A tyrosine at the end of a helix stood out in the binding site on the target, a DUF1659 domain-containing protein from Clostridiaceae. The binder was an antibody Fv. All structures and changes in binding described here came from computation, not experiment.

Target: MAITSNKISSMLQLKVKTGTDHEGNDITALQSYRKVKIDAAEQDVYDVAQVLGSYQTTPLVGVLKTDSFELINEA

Starting antibody: VH: QVQLQQPGAELVRPGASVKLSCKASGYTITKYFINWFKQRPDQGLEWIGRILSFIDLIHYNQKFKDKAILTVDRSSSTAYMQLSSLTSEDSAVYYCTRGLEFPDGVVTSAYWGQGTSVTVSS VL: DVVMTQTPLSLPVSLGDQASISCRSSQTLVHSDGNPLLHWYLQKPGQSPKLLIYKVSNRFSGVPDRFSGSGSGTDFTLKISRVEAEDLGVYFCSQDLLNSATFGGGTKLEIK

Computed backbone of the complex, before any changes:
Amino acid sequence: MAITSNKISSMLQLKVKTGTDHEGNDITALQSYRKVKIDAAEQDVYDVAQVLGSYQTTPLVGVLKTDSFELINEA
Amino acid sequence: QVQLQQPGAELVRPGASVKLSCKASGYTITKYFINWFKQRPDQGLEWIGRILSFIDLIHYNQKFKDKAILTVDRSSSTAYMQLSSLTSEDSAVYYCTRGLEFPDGVVTSAYWGQGTSVTVSS
Amino acid sequence: DVVMTQTPLSLPVSLGDQASISCRSSQTLVHSDGNPLLHWYLQKPGQSPKLLIYKVSNRFSGVPDRFSGSGSGTDFTLKISRVEAEDLGVYFCSQDLLNSATFGGGTKLEIK
């Protein structure tokens, strides 16, 4: 098998609590940063997310990282 | 140690542009906020803008949004501010700053460069 | 925009005196973690500003314990318990938002 994968983009999302529903569950929203450096260490991504979260008027309840890959057949 | 190296002086003509540098010694600066400030003689500090190039986040003071462009060159660990259409009002000392490490990274102006004195004269 | 007002503009002292500098914001400074992003700097003649106190009351590395910060809401204070010659210069308070930063006009600490 000669398939390789190359990471081509990385996205950071801050999940913030904006309210509570009728059953006491959190209502959340996402704030997205779509141009995270491809080679960023996940600890650095998390630390940056915490810094950005400290400016929020609502609590940061999650940090999401979404990566995209290109699959290449190198035969 | 955290150090930010700025050139001491720039002499430029009215109407020209200048690109001011702010070099980090021995480390990448992409994961830190870099701020830029203007200080004219006997005046306070004006915030120009900040960049967190790790996520391409740039904020400008509206007063400077048509004057300044902030960039970071990762390979040289250097932040830049380009000032355009220079007038005598742009003659000032310009500082760059870097934030603290986690968990206090919201303190975005902890380490200060020595400043670059820009003089705009004909 | 948040406006930061410092008083006094000039503070003449004798060495060894206690000094107190006030900083007032036009808006309450509150963040989600309960720590206002209110900082204090000292600028000596011919030098860049240097961080003294961050987040109201935290001394930056190497800052002597004769410097202390306090305050909440709109009113913040920097105190120097025993002024030394190396403390002379202009003091600035500042506040941060994600998309802005604002400095007070400065307080010059000088020999009486």

Numbering is sequential along each chain. Antibody residues are marked heavy or light, and unmarked residues belong to the target.

At the start, light Leu37 and light Leu98 rested on that tyrosine, Tyr55, while heavy Phe33 and heavy Val106 covered Val51. In CDR-H2, heavy Phe54 lay against Ala40, Asp44, Val45 and Val48 and made a backbone hydrogen bond with Lys37. Heavy Lys31 and heavy Arg74 formed salt bridges with Asp44 and Asp39, respectively. Each mutant was built on and compared with the baseline, the best design so far.

## Mutant 1

Heavy F33L, S53G and D56L with light S32L scored below the baseline. In CDR-H1, heavy Leu33 only grazed Val51, and heavy Leu56 gave up the aspartate's contact with Lys35. Light Leu32, in CDR-L1, lay along Thr57, Thr58 and Pro59 but lacked the hydroxyl that had bonded to the Gln56 backbone. The added nonpolar contact apparently did not cover these losses.

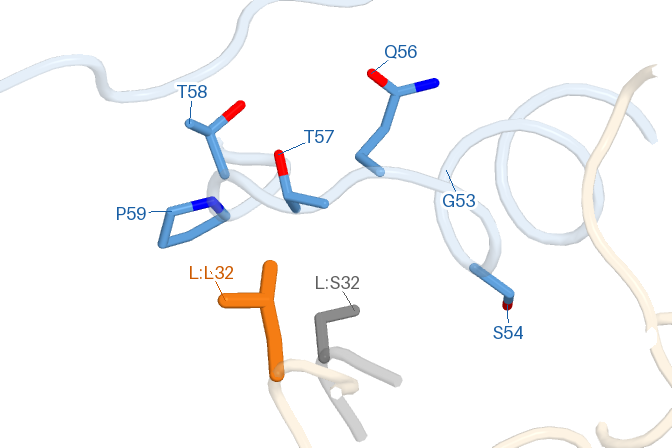
Light S32L near target Gln56 to Pro59, with the old side chain gray, the new one orange and target residues blue. In every panel, a dashed line is a polar contact in that particular model; only those that persist from model to model count as bonds in the text.

## Mutant 2

Combining heavy F33N, F54I and D56I with light L97F brought a large predicted loss. No reliable pose emerged, so the new contacts were unknown. Removing the rings that had covered Val51 and Val48 may have stripped away too much nonpolar surface.

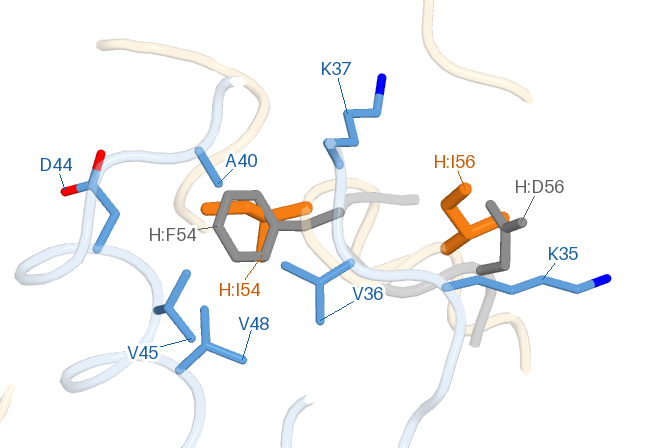
Heavy F54I and D56I with target Lys35, Lys37, Ala40, Asp44, Val45 and Val48.

## Mutant 3

Heavy F33Y and T108R were expected to hurt binding. Heavy Tyr33 kept Val51 and reached Tyr55, but light Leu37 lost its hold on Tyr55. Heavy Arg108, in CDR-H3, merely brushed that ring, as the threonine had. Heavy Arg74 also came close to Lys37, a possible source of charge repulsion.

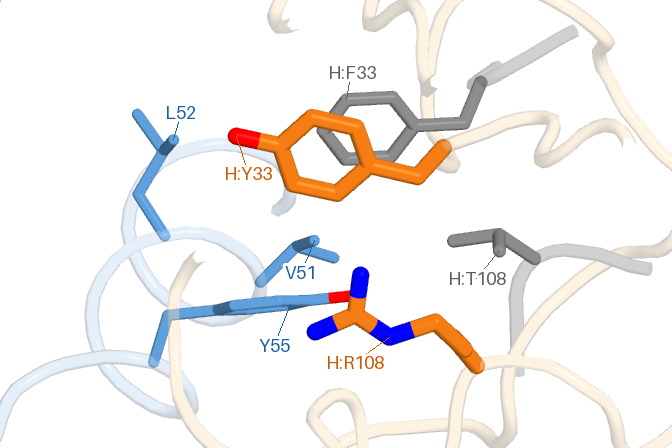
Heavy F33Y and T108R with target Val51, Leu52 and Tyr55.

## Mutant 4

Heavy F54L with light L97S scored far above the baseline and replaced it. Heavy Leu54 preserved the backbone hydrogen bond and all the ring's packing partners, and also packed against Lys37. Nearby, heavy Leu52 settled onto Val48. The smaller, more flexible leucine may have let CDR-H2 seat more closely. Light position 97, in CDR-L3, hardly met Tyr55 before or after, but an indirect contribution could not be excluded.

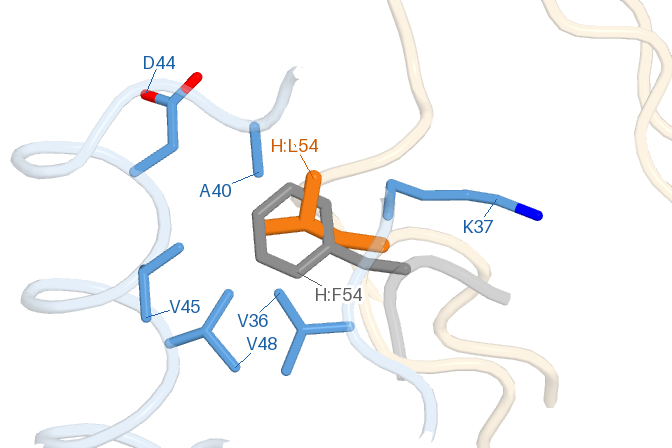
Heavy F54L among target Val36, Lys37, Ala40, Asp44, Val45 and Val48.

## Mutant 5

A large predicted loss followed heavy F33W, L54K, D56E and L57W. The complex could not be modelled with confidence. Lysine put a charge where leucine had met Val45 and Val48, a costly place to bury one, and the tryptophans may have crowded Val51 and Tyr33.

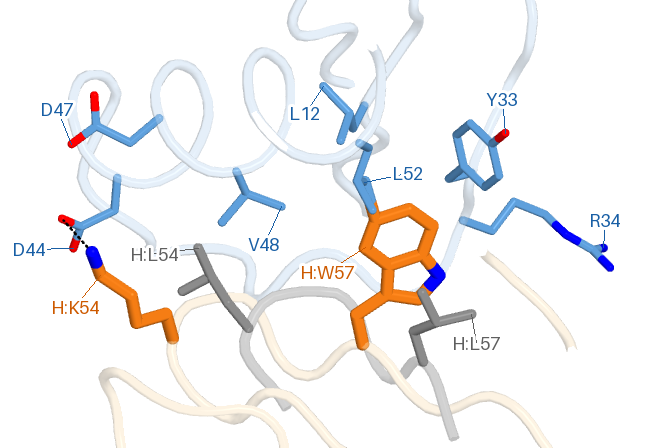
Heavy L54K and L57W near target Tyr33, Asp44, Asp47 and Val48.

## Mutant 6

The mutant carrying heavy L52F, G105A and V106I and light S32T scored far below the baseline. Heavy Phe52 still met Val48, heavy Ile106 still met Val51, and light Thr32 kept the hydrogen bond that the baseline's serine made to the Ser54 backbone. However, heavy Phe33 left Val51, heavy Leu54 left Val45, and the salt bridge from heavy Asp56 to Lys35 broke. Every swap added bulk, which may have displaced established contacts.

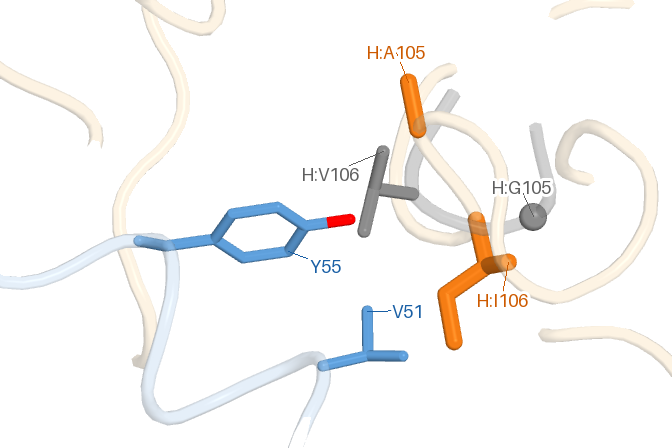
Heavy V106I and G105A near target Val51 and Tyr55, with the old binder laid onto the new pose.

## Mutant 7

Heavy F33Y and F102L, together with light S32M and L37M, gave a predicted loss. Heavy Tyr33 no longer packed on Val51 and only skimmed Leu52, although heavy Leu102 reached Val51 and light Met37 stayed on Tyr55. Light Met32 traded the hydrogen bond to Ser54 for contact with Gln56, Thr57 and Pro59. Heavy Val106 also slipped off Ser54 and Tyr55, suggesting a looser fit along the helix.

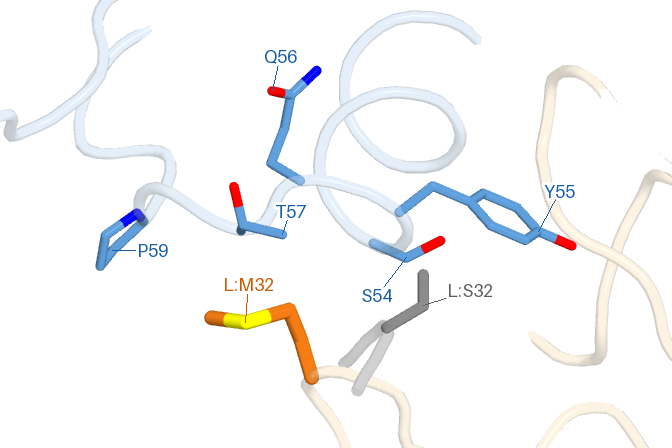
Light S32M beside target Ser54, Tyr55, Gln56, Thr57 and Pro59.

## Mutant 8

Heavy F33T and T108I were expected to hurt binding severely. Neither new side chain held a steady contact with the target. Heavy Thr108 had only brushed Tyr55, whereas heavy Phe33 had covered Val51 and Leu52. The likelier cause was therefore that a short, polar threonine could not replace the ring.

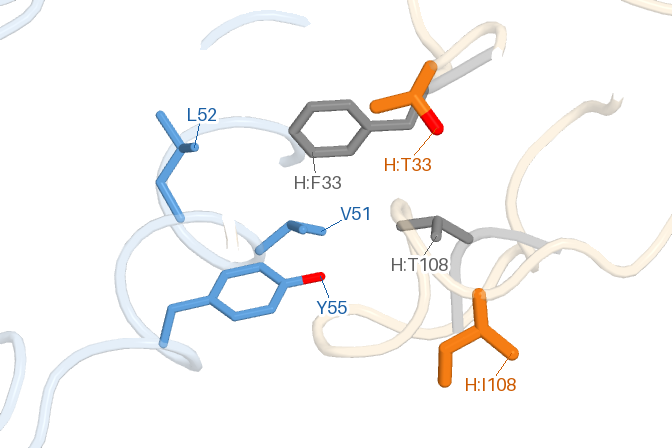
Heavy F33T and T108I with target Val51, Leu52 and Tyr55.

## Mutant 9

With heavy I55V and V106A, the mutant scored about level with the baseline, which was retained. Heavy Val55 lost Val36 but kept Tyr33 and Val48. Heavy Ala106 held only Tyr55, and heavy Phe33 came off Val51. Smaller nonpolar side chains thus seemed tolerable at these two positions, and lost contacts did not always mean a predicted penalty.

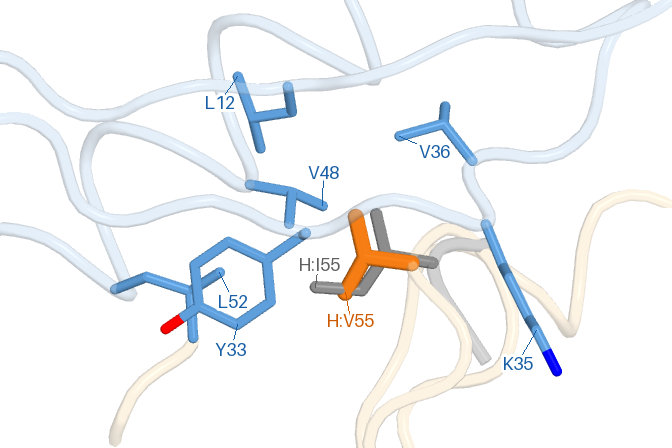
Heavy I55V near target Tyr33, Val36 and Val48.

## Mutant 10

Heavy L54W, D56E and G105Y plus light S97M fell far below the baseline. No dependable pose was available to explain the result. Crowding was plausible, since tryptophan had to fit leucine's place between Ala40 and Val48, and tyrosine replaced a glycine lying close to Val51.

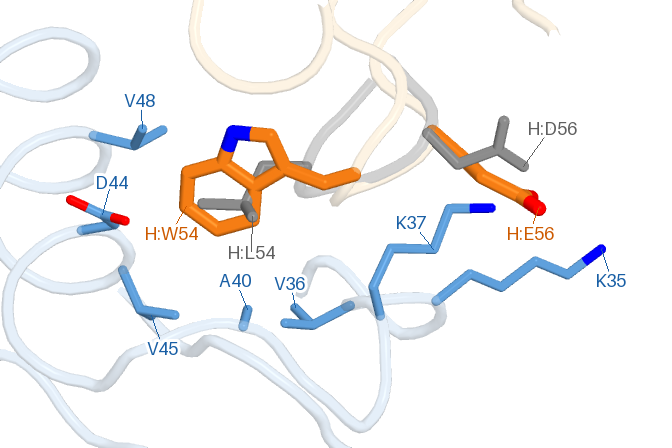
Heavy L54W and D56E with target Lys35, Lys37, Ala40, Val45 and Val48.

## Mutant 11

Pairing heavy G105P with light S97I produced a large predicted loss. Heavy Pro105 gained packing on Val51 and Tyr55 and a backbone hydrogen bond to Tyr55, while light Ile97 made no stable contact. Elsewhere, heavy Ile55 moved onto Lys37, Ala40 and Val45, heavy Lys31 lost its salt bridge with Asp44, and heavy Phe33 lost Val51. The rigid proline may have reshaped CDR-H3 and shifted the whole fit.

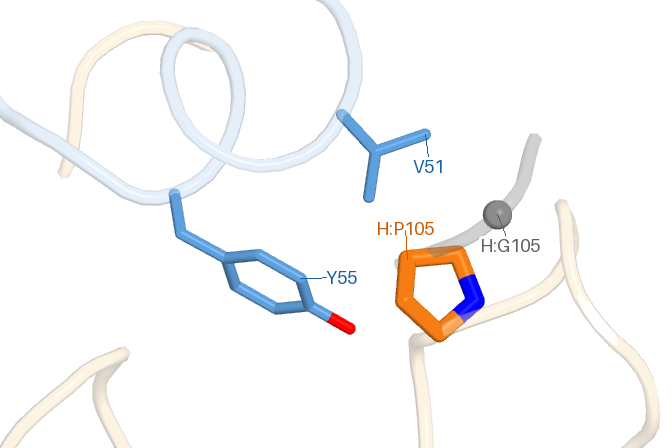
Heavy G105P against target Val51 and Tyr55.

## Mutant 12

Heavy I34M and E101Y with light V30P and S32R yielded a predicted gain and became the baseline. Heavy Glu101, in CDR-H3, had made no steady contact, but the tyrosine packed on Val51 and Ser54. Heavy Tyr32 joined it on Val51, and heavy Lys31 added a salt bridge with Asp47, although heavy Asp56 lost its bridge with Lys35. Light Arg32 leaned on Thr57 in place of the serine's hydrogen bond. Heavy Met34 stayed clear of the target, and light Pro30 scarcely reached it. Replacing an acid with a ring beside an acidic, partly nonpolar helix made chemical sense, but no swap was tested alone.

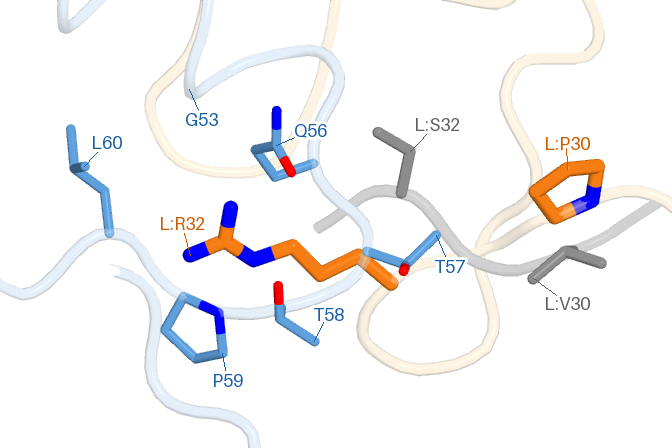
Light S32R and V30P near target Gln56 to Leu60, with the old binder laid onto the new pose.

## Mutant 13

Heavy K31R and D56P scored well below the baseline, a large drop. Heavy Arg31 kept the salt bridges with Asp44 and Asp47, and heavy Pro56 still touched Lys35. The losses lay elsewhere: heavy Leu57 left Tyr33, heavy Tyr32 left Val51, and heavy Tyr101 left Ser54. Proline may have distorted CDR-H2, or the broader arginine may have nudged CDR-H1.

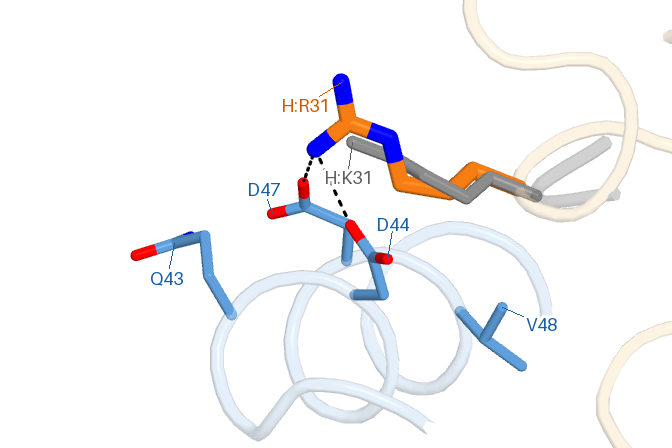
Heavy K31R facing target Gln43, Asp44, Asp47 and Val48.

## Mutant 14

Heavy L54E, Y101P and P103L with light D96P were expected to hurt binding greatly. The pose was too uncertain to interpret. Glutamate brought a negative charge to a position surrounded by valines and Asp44, the ring at heavy 101 was gone, and the proline swaps could have altered both CDR3 loops.

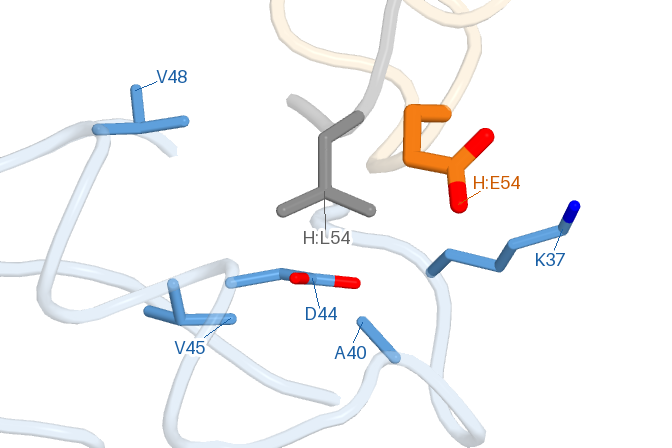
Heavy L54E with target Lys37, Ala40, Asp44, Val45 and Val48.

## Mutant 15

Heavy I55L and L57I led to a predicted loss. Heavy Leu55 retained Tyr33, Val36 and Val48 and added Leu12, while heavy Ile57 stayed on Tyr33. The contacts did not explain the outcome, though altered side-chain branching may have strained CDR-H2.

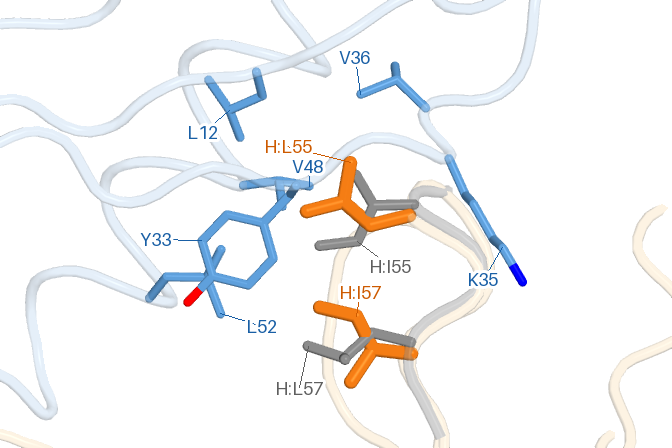
Heavy I55L and L57I near target Leu12, Tyr33, Val36 and Val48.

## The final design

Mutant 12 was the best overall, with a confidently modelled interface and a large predicted gain over the start. It carried heavy I34M, F54L and E101Y and light V30P, S32R and L97S.

Final antibody: VH: QVQLQQPGAELVRPGASVKLSCKASGYTITKYFMNWFKQRPDQGLEWIGRILSLIDLIHYNQKFKDKAILTVDRSSSTAYMQLSSLTSEDSAVYYCTRGLYFPDGVVTSAYWGQGTSVTVSS VL: DVVMTQTPLSLPVSLGDQASISCRSSQTLPHRDGNPLLHWYLQKPGQSPKLLIYKVSNRFSGVPDRFSGSGSGTDFTLKISRVEAEDLGVYFCSQDSLNSATFGGGTKLEIK

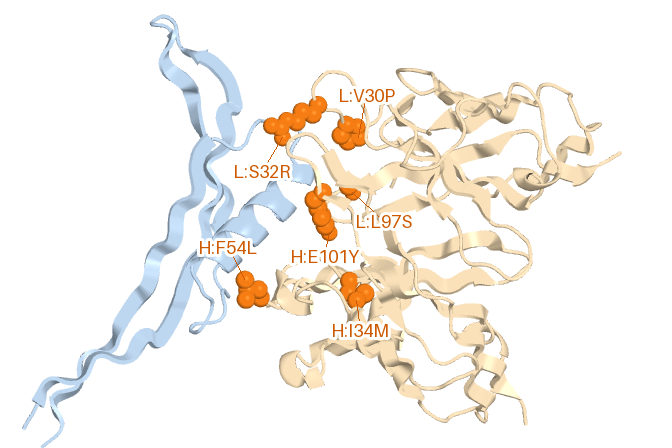
The final complex, with the target pale blue, the binder pale orange and side chains that differ from the start as orange spheres.

The predictions favored nonpolar cover along the target's helix. That meant leucine at heavy 54 against Ala40, Val45 and Val48, with its backbone bonded to Lys37, and isoleucine or valine at heavy 55 against Tyr33 and Val48. Val51 and Leu52 suited phenylalanine at heavy 33, with tyrosine at heavy 101 alongside on Val51. Tyr55 was held by heavy Phe33, heavy Val106, light Leu98 and a hydrogen bond from heavy Thr108. The acidic edge took positive partners, heavy Lys31 for Asp44 and Asp47 and heavy Arg74 for Asp39.

The predictions disfavored mutants that replaced heavy Phe33, put a charge or tryptophan at heavy 54, enlarged heavy Gly105 or placed proline at heavy 56. Because these swaps always came with others, each remained a caution rather than a rule.